The target is an HPt domain-containing protein from Gammaproteobacteria.

Target sequence: MFNNMKQLDTELLVGYIDNLGVDVVRQMLALYIEQSQIYLDDIAETVENENQSGWQEACHKMKGAAGSVGLSVVHQQLVQVEKSTDEWPRKREYLALLKHENQLSITTFETWLDSQ

Starting nanobody (VHH): QVQLVESGGGLAKPGGSLRLSCVATGTSIKNSVLGWYRQAPGKDRELVAEIVGGRYTFYADSVKGRFTISRDDAKNAVYLQMSDLKSEDTAVYYCNIRHFDFSAPFLEITDYWGQGTRVTVSS

None of these binders has been made or tested, so every structure and binding effect is a prediction.

## Round 1: Along CDR3

Together, A104V, P105F and L107V (numbered sequentially along the chain) are predicted to be favorable for binding. V107 keeps the leucine's backbone hydrogen bond to target Y16 and its packing against target Y16 and M28, and adds contact with target S68. Binder positions 104 and 105 only graze the surface before and after. The valine may simply fit better, but the credit belongs to the trio, and this design becomes the parent for the next swaps.

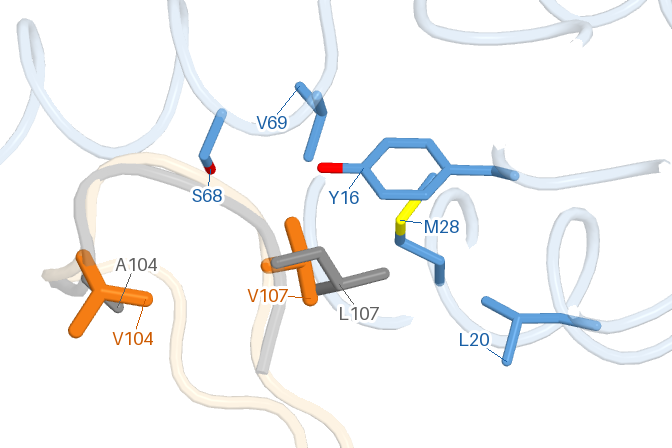
L107V and A104V near target Y16, M28 and S68, with old side chains in gray, new ones in orange and target residues in blue. The close-ups each come from a single predicted structure, whose polar contacts are dashed; the discussion ignores those that don't recur across predictions.

## Round 2: Hydroxyls in CDR1

Next up are N31T and V33S. The predicted call: they sharply reduce binding. The binder loses N31's hydrogen bond to target Q35 and V33's packing on target Q27, probably because the replacements lack the reach. A new backbone bond from binder F102 to target S68 doesn't compensate.

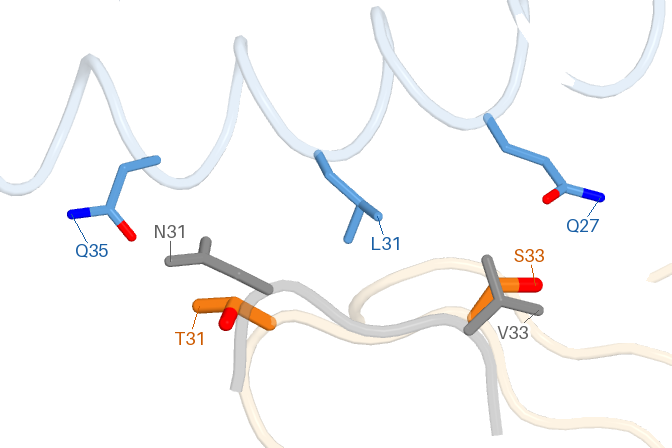
N31T and V33S beside target Q27, L31 and Q35.

## Round 3: Rings and leucines

If N31F, F102L and V107L go ahead, the parent is expected to remain the far better binder. F31 trades the hydrogen bond to target Q35 for packing on target Q35 and I38. L102 gains a backbone bond to target S68 but gives up the ring's contacts with target L31, Y32, A65 and V69, likely a costly loss of buried surface. The backbone bond to target Y16 and the packing on target L12 also go.

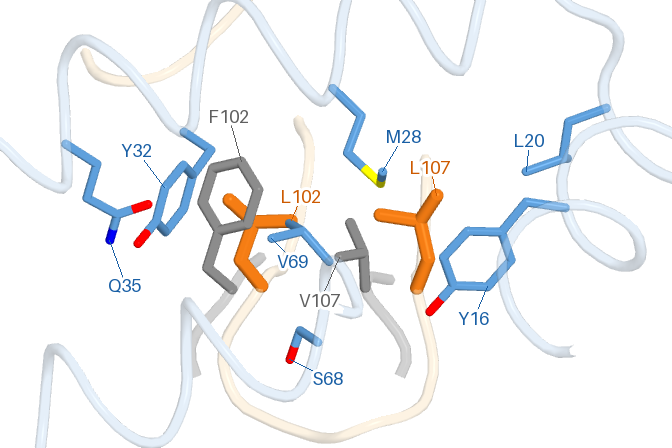
F102L and V107L with target Y16, M28, Y32, S68 and V69.

## Round 4: Across CDR2 and CDR3

As a variant of the parent, the design with G53A, Y56K and F106Y is a much weaker predicted binder. Y106 loses the phenylalanine's packing on target L12, and binder G54 loses its backbone bond to target E34, perhaps because the neighboring alanine shifts the loop. Neither the parent's Y56 nor the new lysine holds a lasting contact.

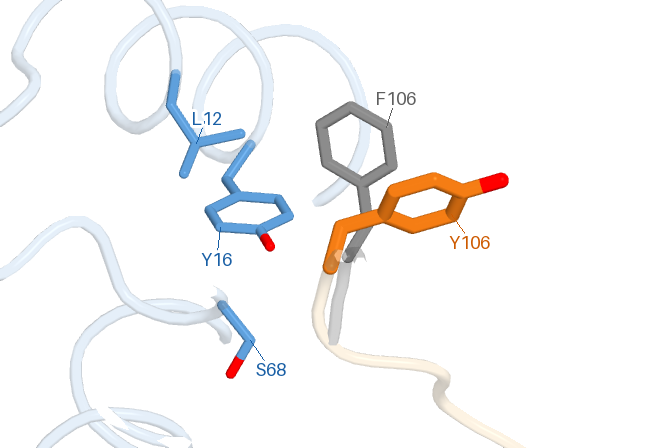
F106Y near target L12, Y16 and S68.

## Round 5: Two reversions and a glutamate

With the parent as the baseline, F105P, F106E and V107L lower predicted affinity. L107 keeps its bond to target Y16 but drops the packing on target S68, while P105 stays peripheral. E106 no longer rests against target L12, whose nonpolar side chain is a poor partner for a carboxylate.

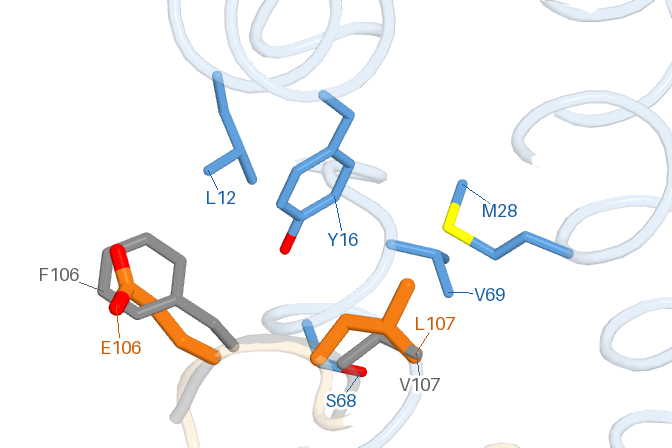
V107L and F106E with target L12, Y16, M28 and S68.

## Round 6: Two CDR3 phenylalanines

F100L with F102R is computed to be strongly unfavorable for binding. In the parent, F100 lies against target V24, Q27, M28 and L31, while F102 covers the adjoining hydrophobic patch. The variant has no reliable bound structure, but shrinking one ring to leucine and replacing the other with a charge plausibly dismantles the interface's core.

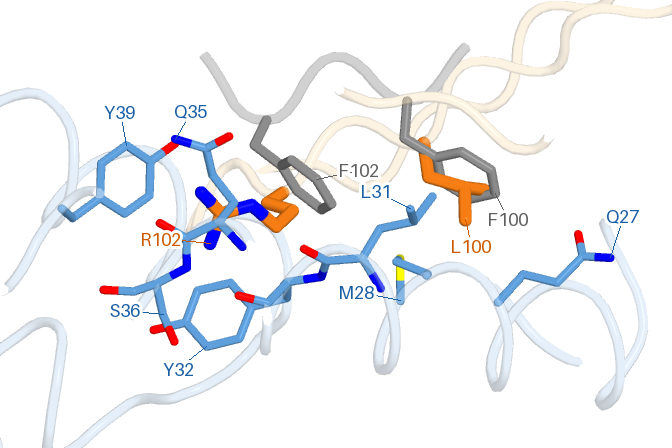
F102R and F100L, overlaid on the parent's pose, with target Q27, M28, L31 and Y32.

## Round 7: Changing CDR3's charge

This round tries R98M, F106E and V107L. The prediction: binding falls steeply. Methionine cannot reproduce R98's side-chain hydrogen bond to target Q27, and the variant cannot be placed with confidence. The other two swaps appeared in round 5's milder loss, which casts suspicion on R98M, although binder position 105 also differs between those designs.

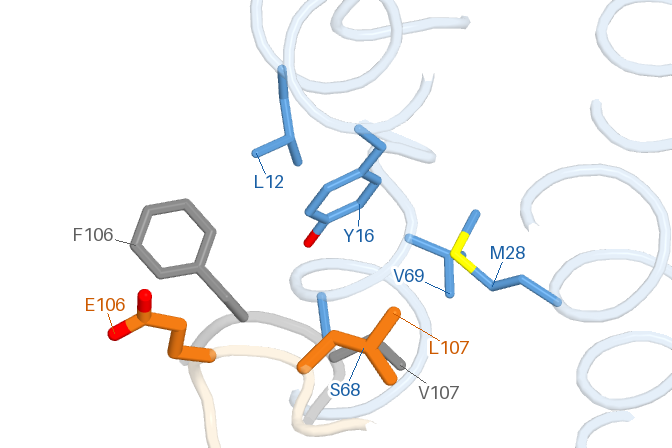
V107L and F106E near target L12, Y16, M28 and V69.

## Round 8: One swap per loop

Make S32E, E50N and V107S, and the parent is predicted to bind far better than the result. The first two positions stay at the fringe, but S107 loses the valine's hold on target Y16, M28 and S68, backbone bond included. A nonpolar side chain may be what keeps that backbone in place. CDR2 also rearranges its contacts, losing the bond to target E34.

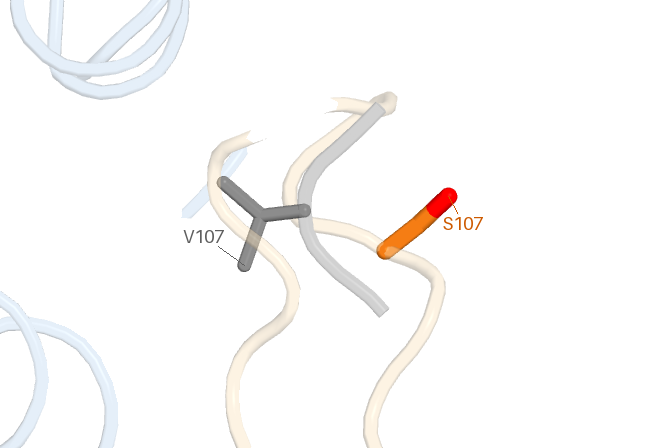
V107S, with the parent overlaid on the new pose and no target residue near enough to draw.

## Round 9: A lysine and an alanine

The variant carrying F100K and V104A is modelled as a much weaker binder than the parent. Its placement is too uncertain to read new contacts. The parent's V104 only brushes the target, so the likelier cause is putting a charge where F100 covered target V24, M28 and L31.

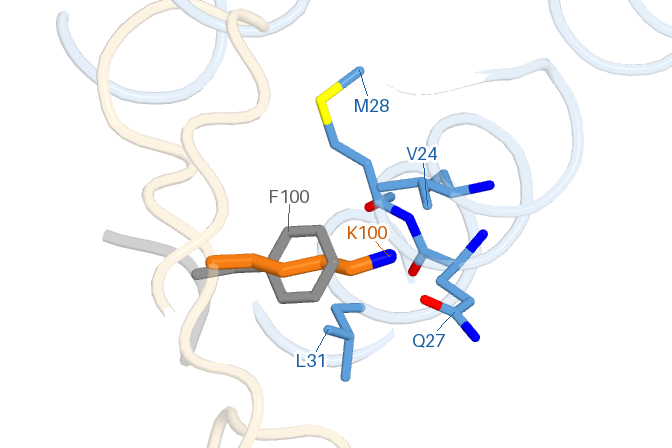
F100K, overlaid on the parent's pose, among target V24, Q27, M28 and L31.

## Round 10: Three nonpolar positions

Relative to the parent, F102V, V107Q and I109V greatly lower computed affinity. No trustworthy pose emerges. The swaps shrink the binder's ring at 102, make 107 polar and shorten the side chain facing target L20, which together probably removes too much hydrophobic contact.

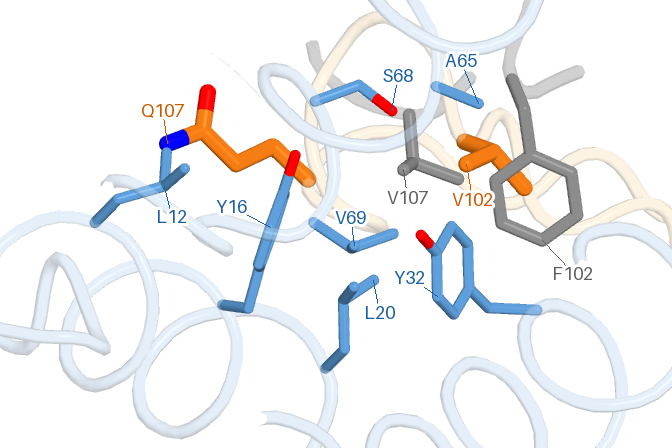
F102V and V107Q, overlaid on the parent's pose, with target Y16, Y32, A65 and V69.

## Round 11: Phenylalanines in CDR2

G53F plus Y56F is predicted to be highly unfavorable for binding. The parent's G53 sits close to target L31 and E34, where a ring may not fit, and glycine permits backbone shapes that other residues resist. With the variant's binding mode unresolved, both explanations remain guesses.

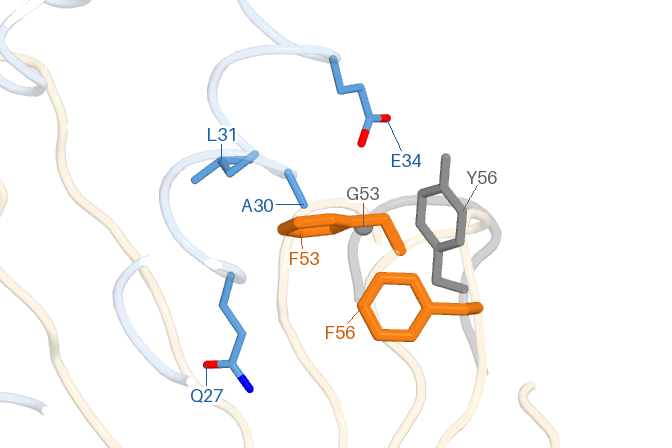
G53F and Y56F near target Q27, A30, L31 and E34.

## Round 12: A methionine and an isoleucine

Now come R98M and F102I. The computed verdict: much less binding. Again there is no dependable structure. The swaps remove the arginine that bonds to target Q27 and the ring that meets target Y32, and a branched isoleucine is probably a poor copy of that broad, flat surface.

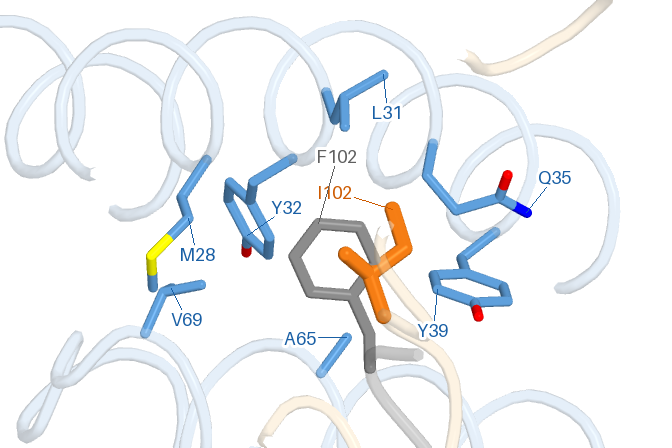
F102I among target M28, L31, Y32, A65 and V69.

## Round 13: More aliphatic side chains

If V52I, T57I and H99L go in, the parent is expected to stay the better binder. I52 keeps the valine's packing on target L31 but not on target Q27. Binder positions 57 and 99 have no consistent target contact either way, so any effect of theirs is presumably indirect.

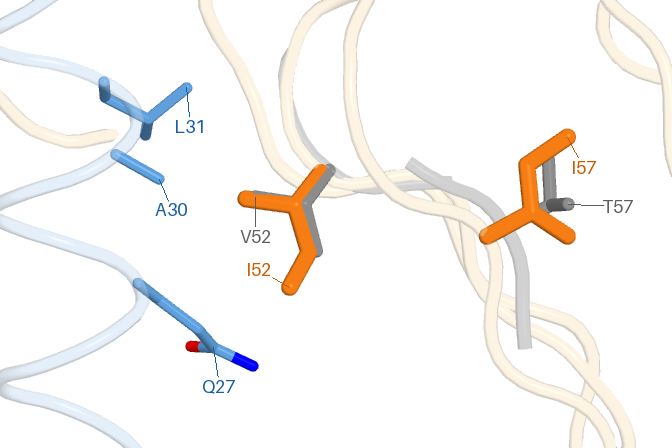
V52I and T57I with target Q27, A30 and L31.

## Round 14: Two shorter side chains

As a variant of the parent, K30N with I109V is a stronger predicted binder. Binder position 30 makes no stable contact before or after, and V109 touches target L20 more lightly than isoleucine did, so the contacts don't explain the gain. Both swaps carry forward into the new parent.

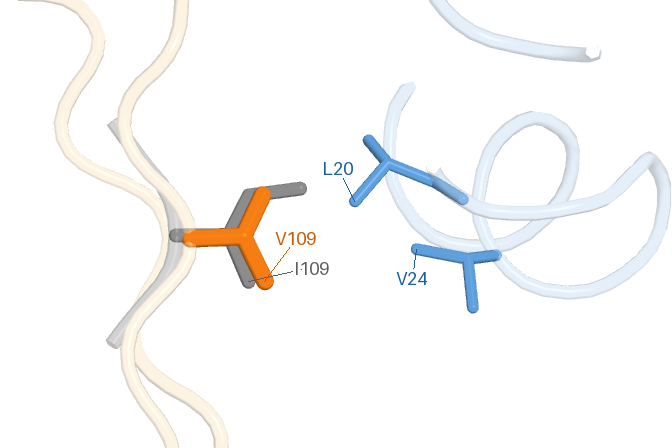
I109V beside target L20 and V24.

## Round 15: Rearranging charges

Against this parent, N31R, V33R and R55E lower predicted affinity. R31 still hydrogen bonds to target Q35 and adds packing there, while R33 still leans on target Q27. No lost contact at these positions accounts for the drop, though E55 may be repelled by nearby target E34.

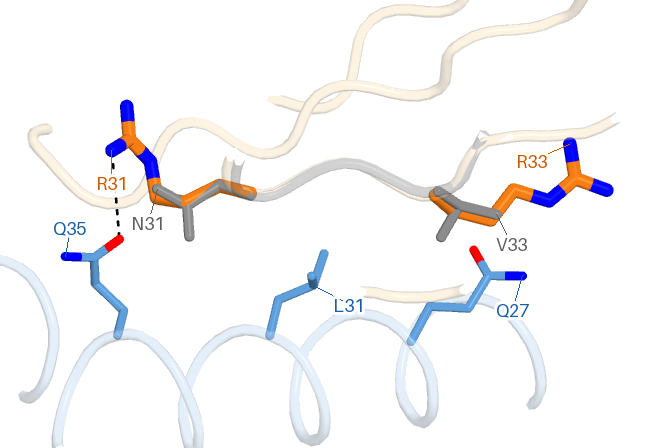
N31R and V33R with target Q27, L31 and Q35.

## Round 16: A tyrosine and a histidine

V33Y with F105H is modelled as very unfavorable for binding. Y33 retains packing on target Q27, H105 skims target S68 as phenylalanine did, and binder V109 even settles against target L20. The contacts leave this large loss unexplained.

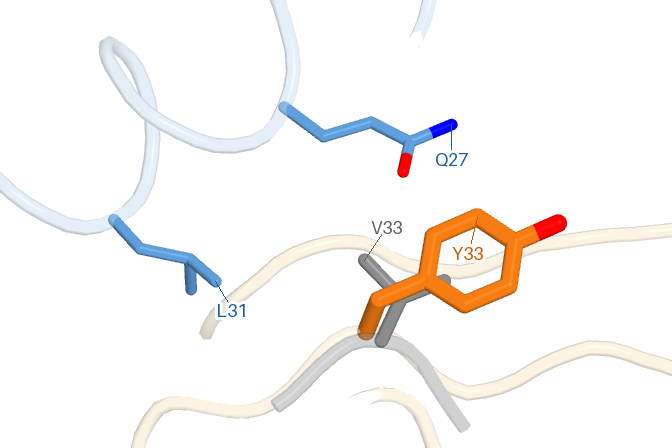
V33Y beside target Q27 and L31.

## Round 17: Neighbors in CDR3

The next pair is F106N and V107I. The predicted call: it reduces binding. N106 loses the packing on target L12, and I107 holds target Y16 and M28 but loses target S68, as leucine does. Binder V52 also comes away from target Q27, so several small packing losses may add up.

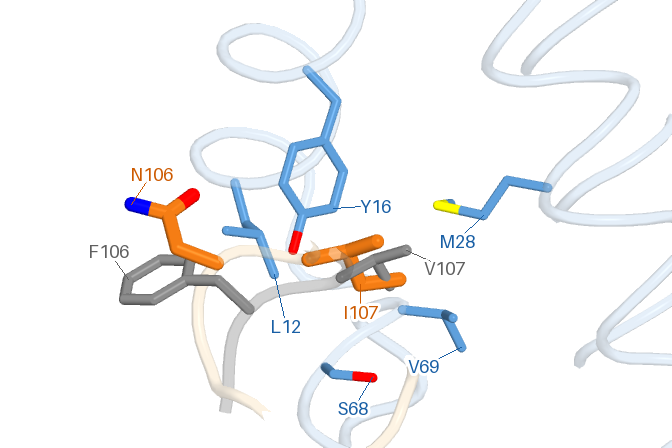
V107I and F106N with target L12, Y16, M28 and S68.

## Round 18: Branches and a proline

If V52I, G54T and F106P go ahead, the parent is predicted to be outperformed. T54 keeps the backbone bond to target E34 and adds a side-chain hydrogen bond, a natural pairing of hydroxyl and carboxylate. I52 again holds target L31 and lets go of target Q27.

In CDR3, P106 rests on target Y16 instead of target L12. Binder F105 takes over target L12 and also presses on target S68, which gains a backbone bond from binder V104. Proline may be reshaping the loop, though no variant isolates it. All three swaps join the parent.

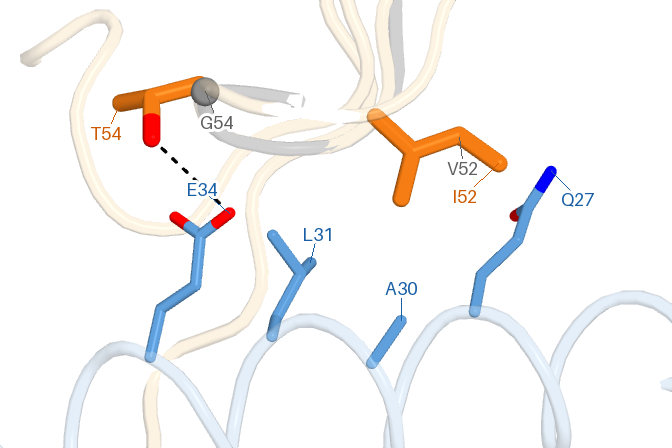
V52I and G54T near target Q27, A30, L31 and E34.

## Round 19: Two asparagines

The variant with T54N and V109N is a far weaker predicted binder than its parent. N54 keeps only the backbone bond to target E34. V109 sits against target L20 in this parent, whereas N109 just grazes it, as might be expected of a polar amide facing leucine.

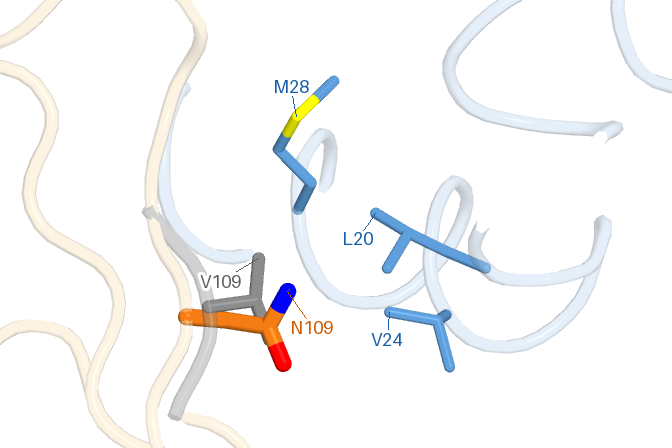
V109N with target L20, V24 and M28.

## What this target wants

The best design comes from round 18. It has a confidently modelled interface and is predicted to bind far better than the start, carrying K30N, V52I, G54T, A104V, P105F, F106P, L107V and I109V.

Final nanobody: QVQLVESGGGLAKPGGSLRLSCVATGTSINNSVLGWYRQAPGKDRELVAEIIGTRYTFYADSVKGRFTISRDDAKNAVYLQMSDLKSEDTAVYYCNIRHFDFSVFPVEVTDYWGQGTRVTVSS

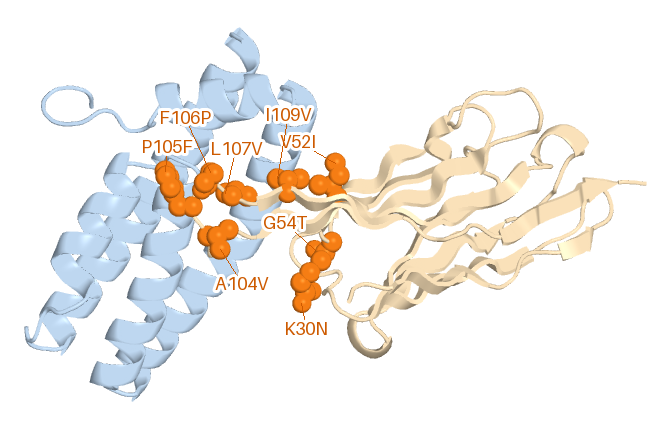
The final complex, with the target in pale blue, the binder in pale orange and side chains that differ from the start as orange spheres.

The predictions favor a hydrophobic CDR3 spread across the target's helices. Binder F100 and F102 appear central, covering the patch around target M28, L31, Y32 and V69, and every variant replacing either ring fares far worse. Beside them, the favored binder has F105 on target L12, P106 and a compact V107 on target Y16, and a nonpolar V109 on target L20, with backbone bonds to target Y16 and S68.

Around that core, the predictions favor hydrogen bonds from binder N31 to target Q35, binder T54 to target E34 and binder R98 to target Q27, along with keeping the binder's V33 and G53. Because the swaps come in groups, each preference is an inference. The patterns to avoid are smaller or charged replacements for the central rings, polar side chains at binder positions 106, 107 and 109, and swaps that give up the surrounding hydrogen bonds.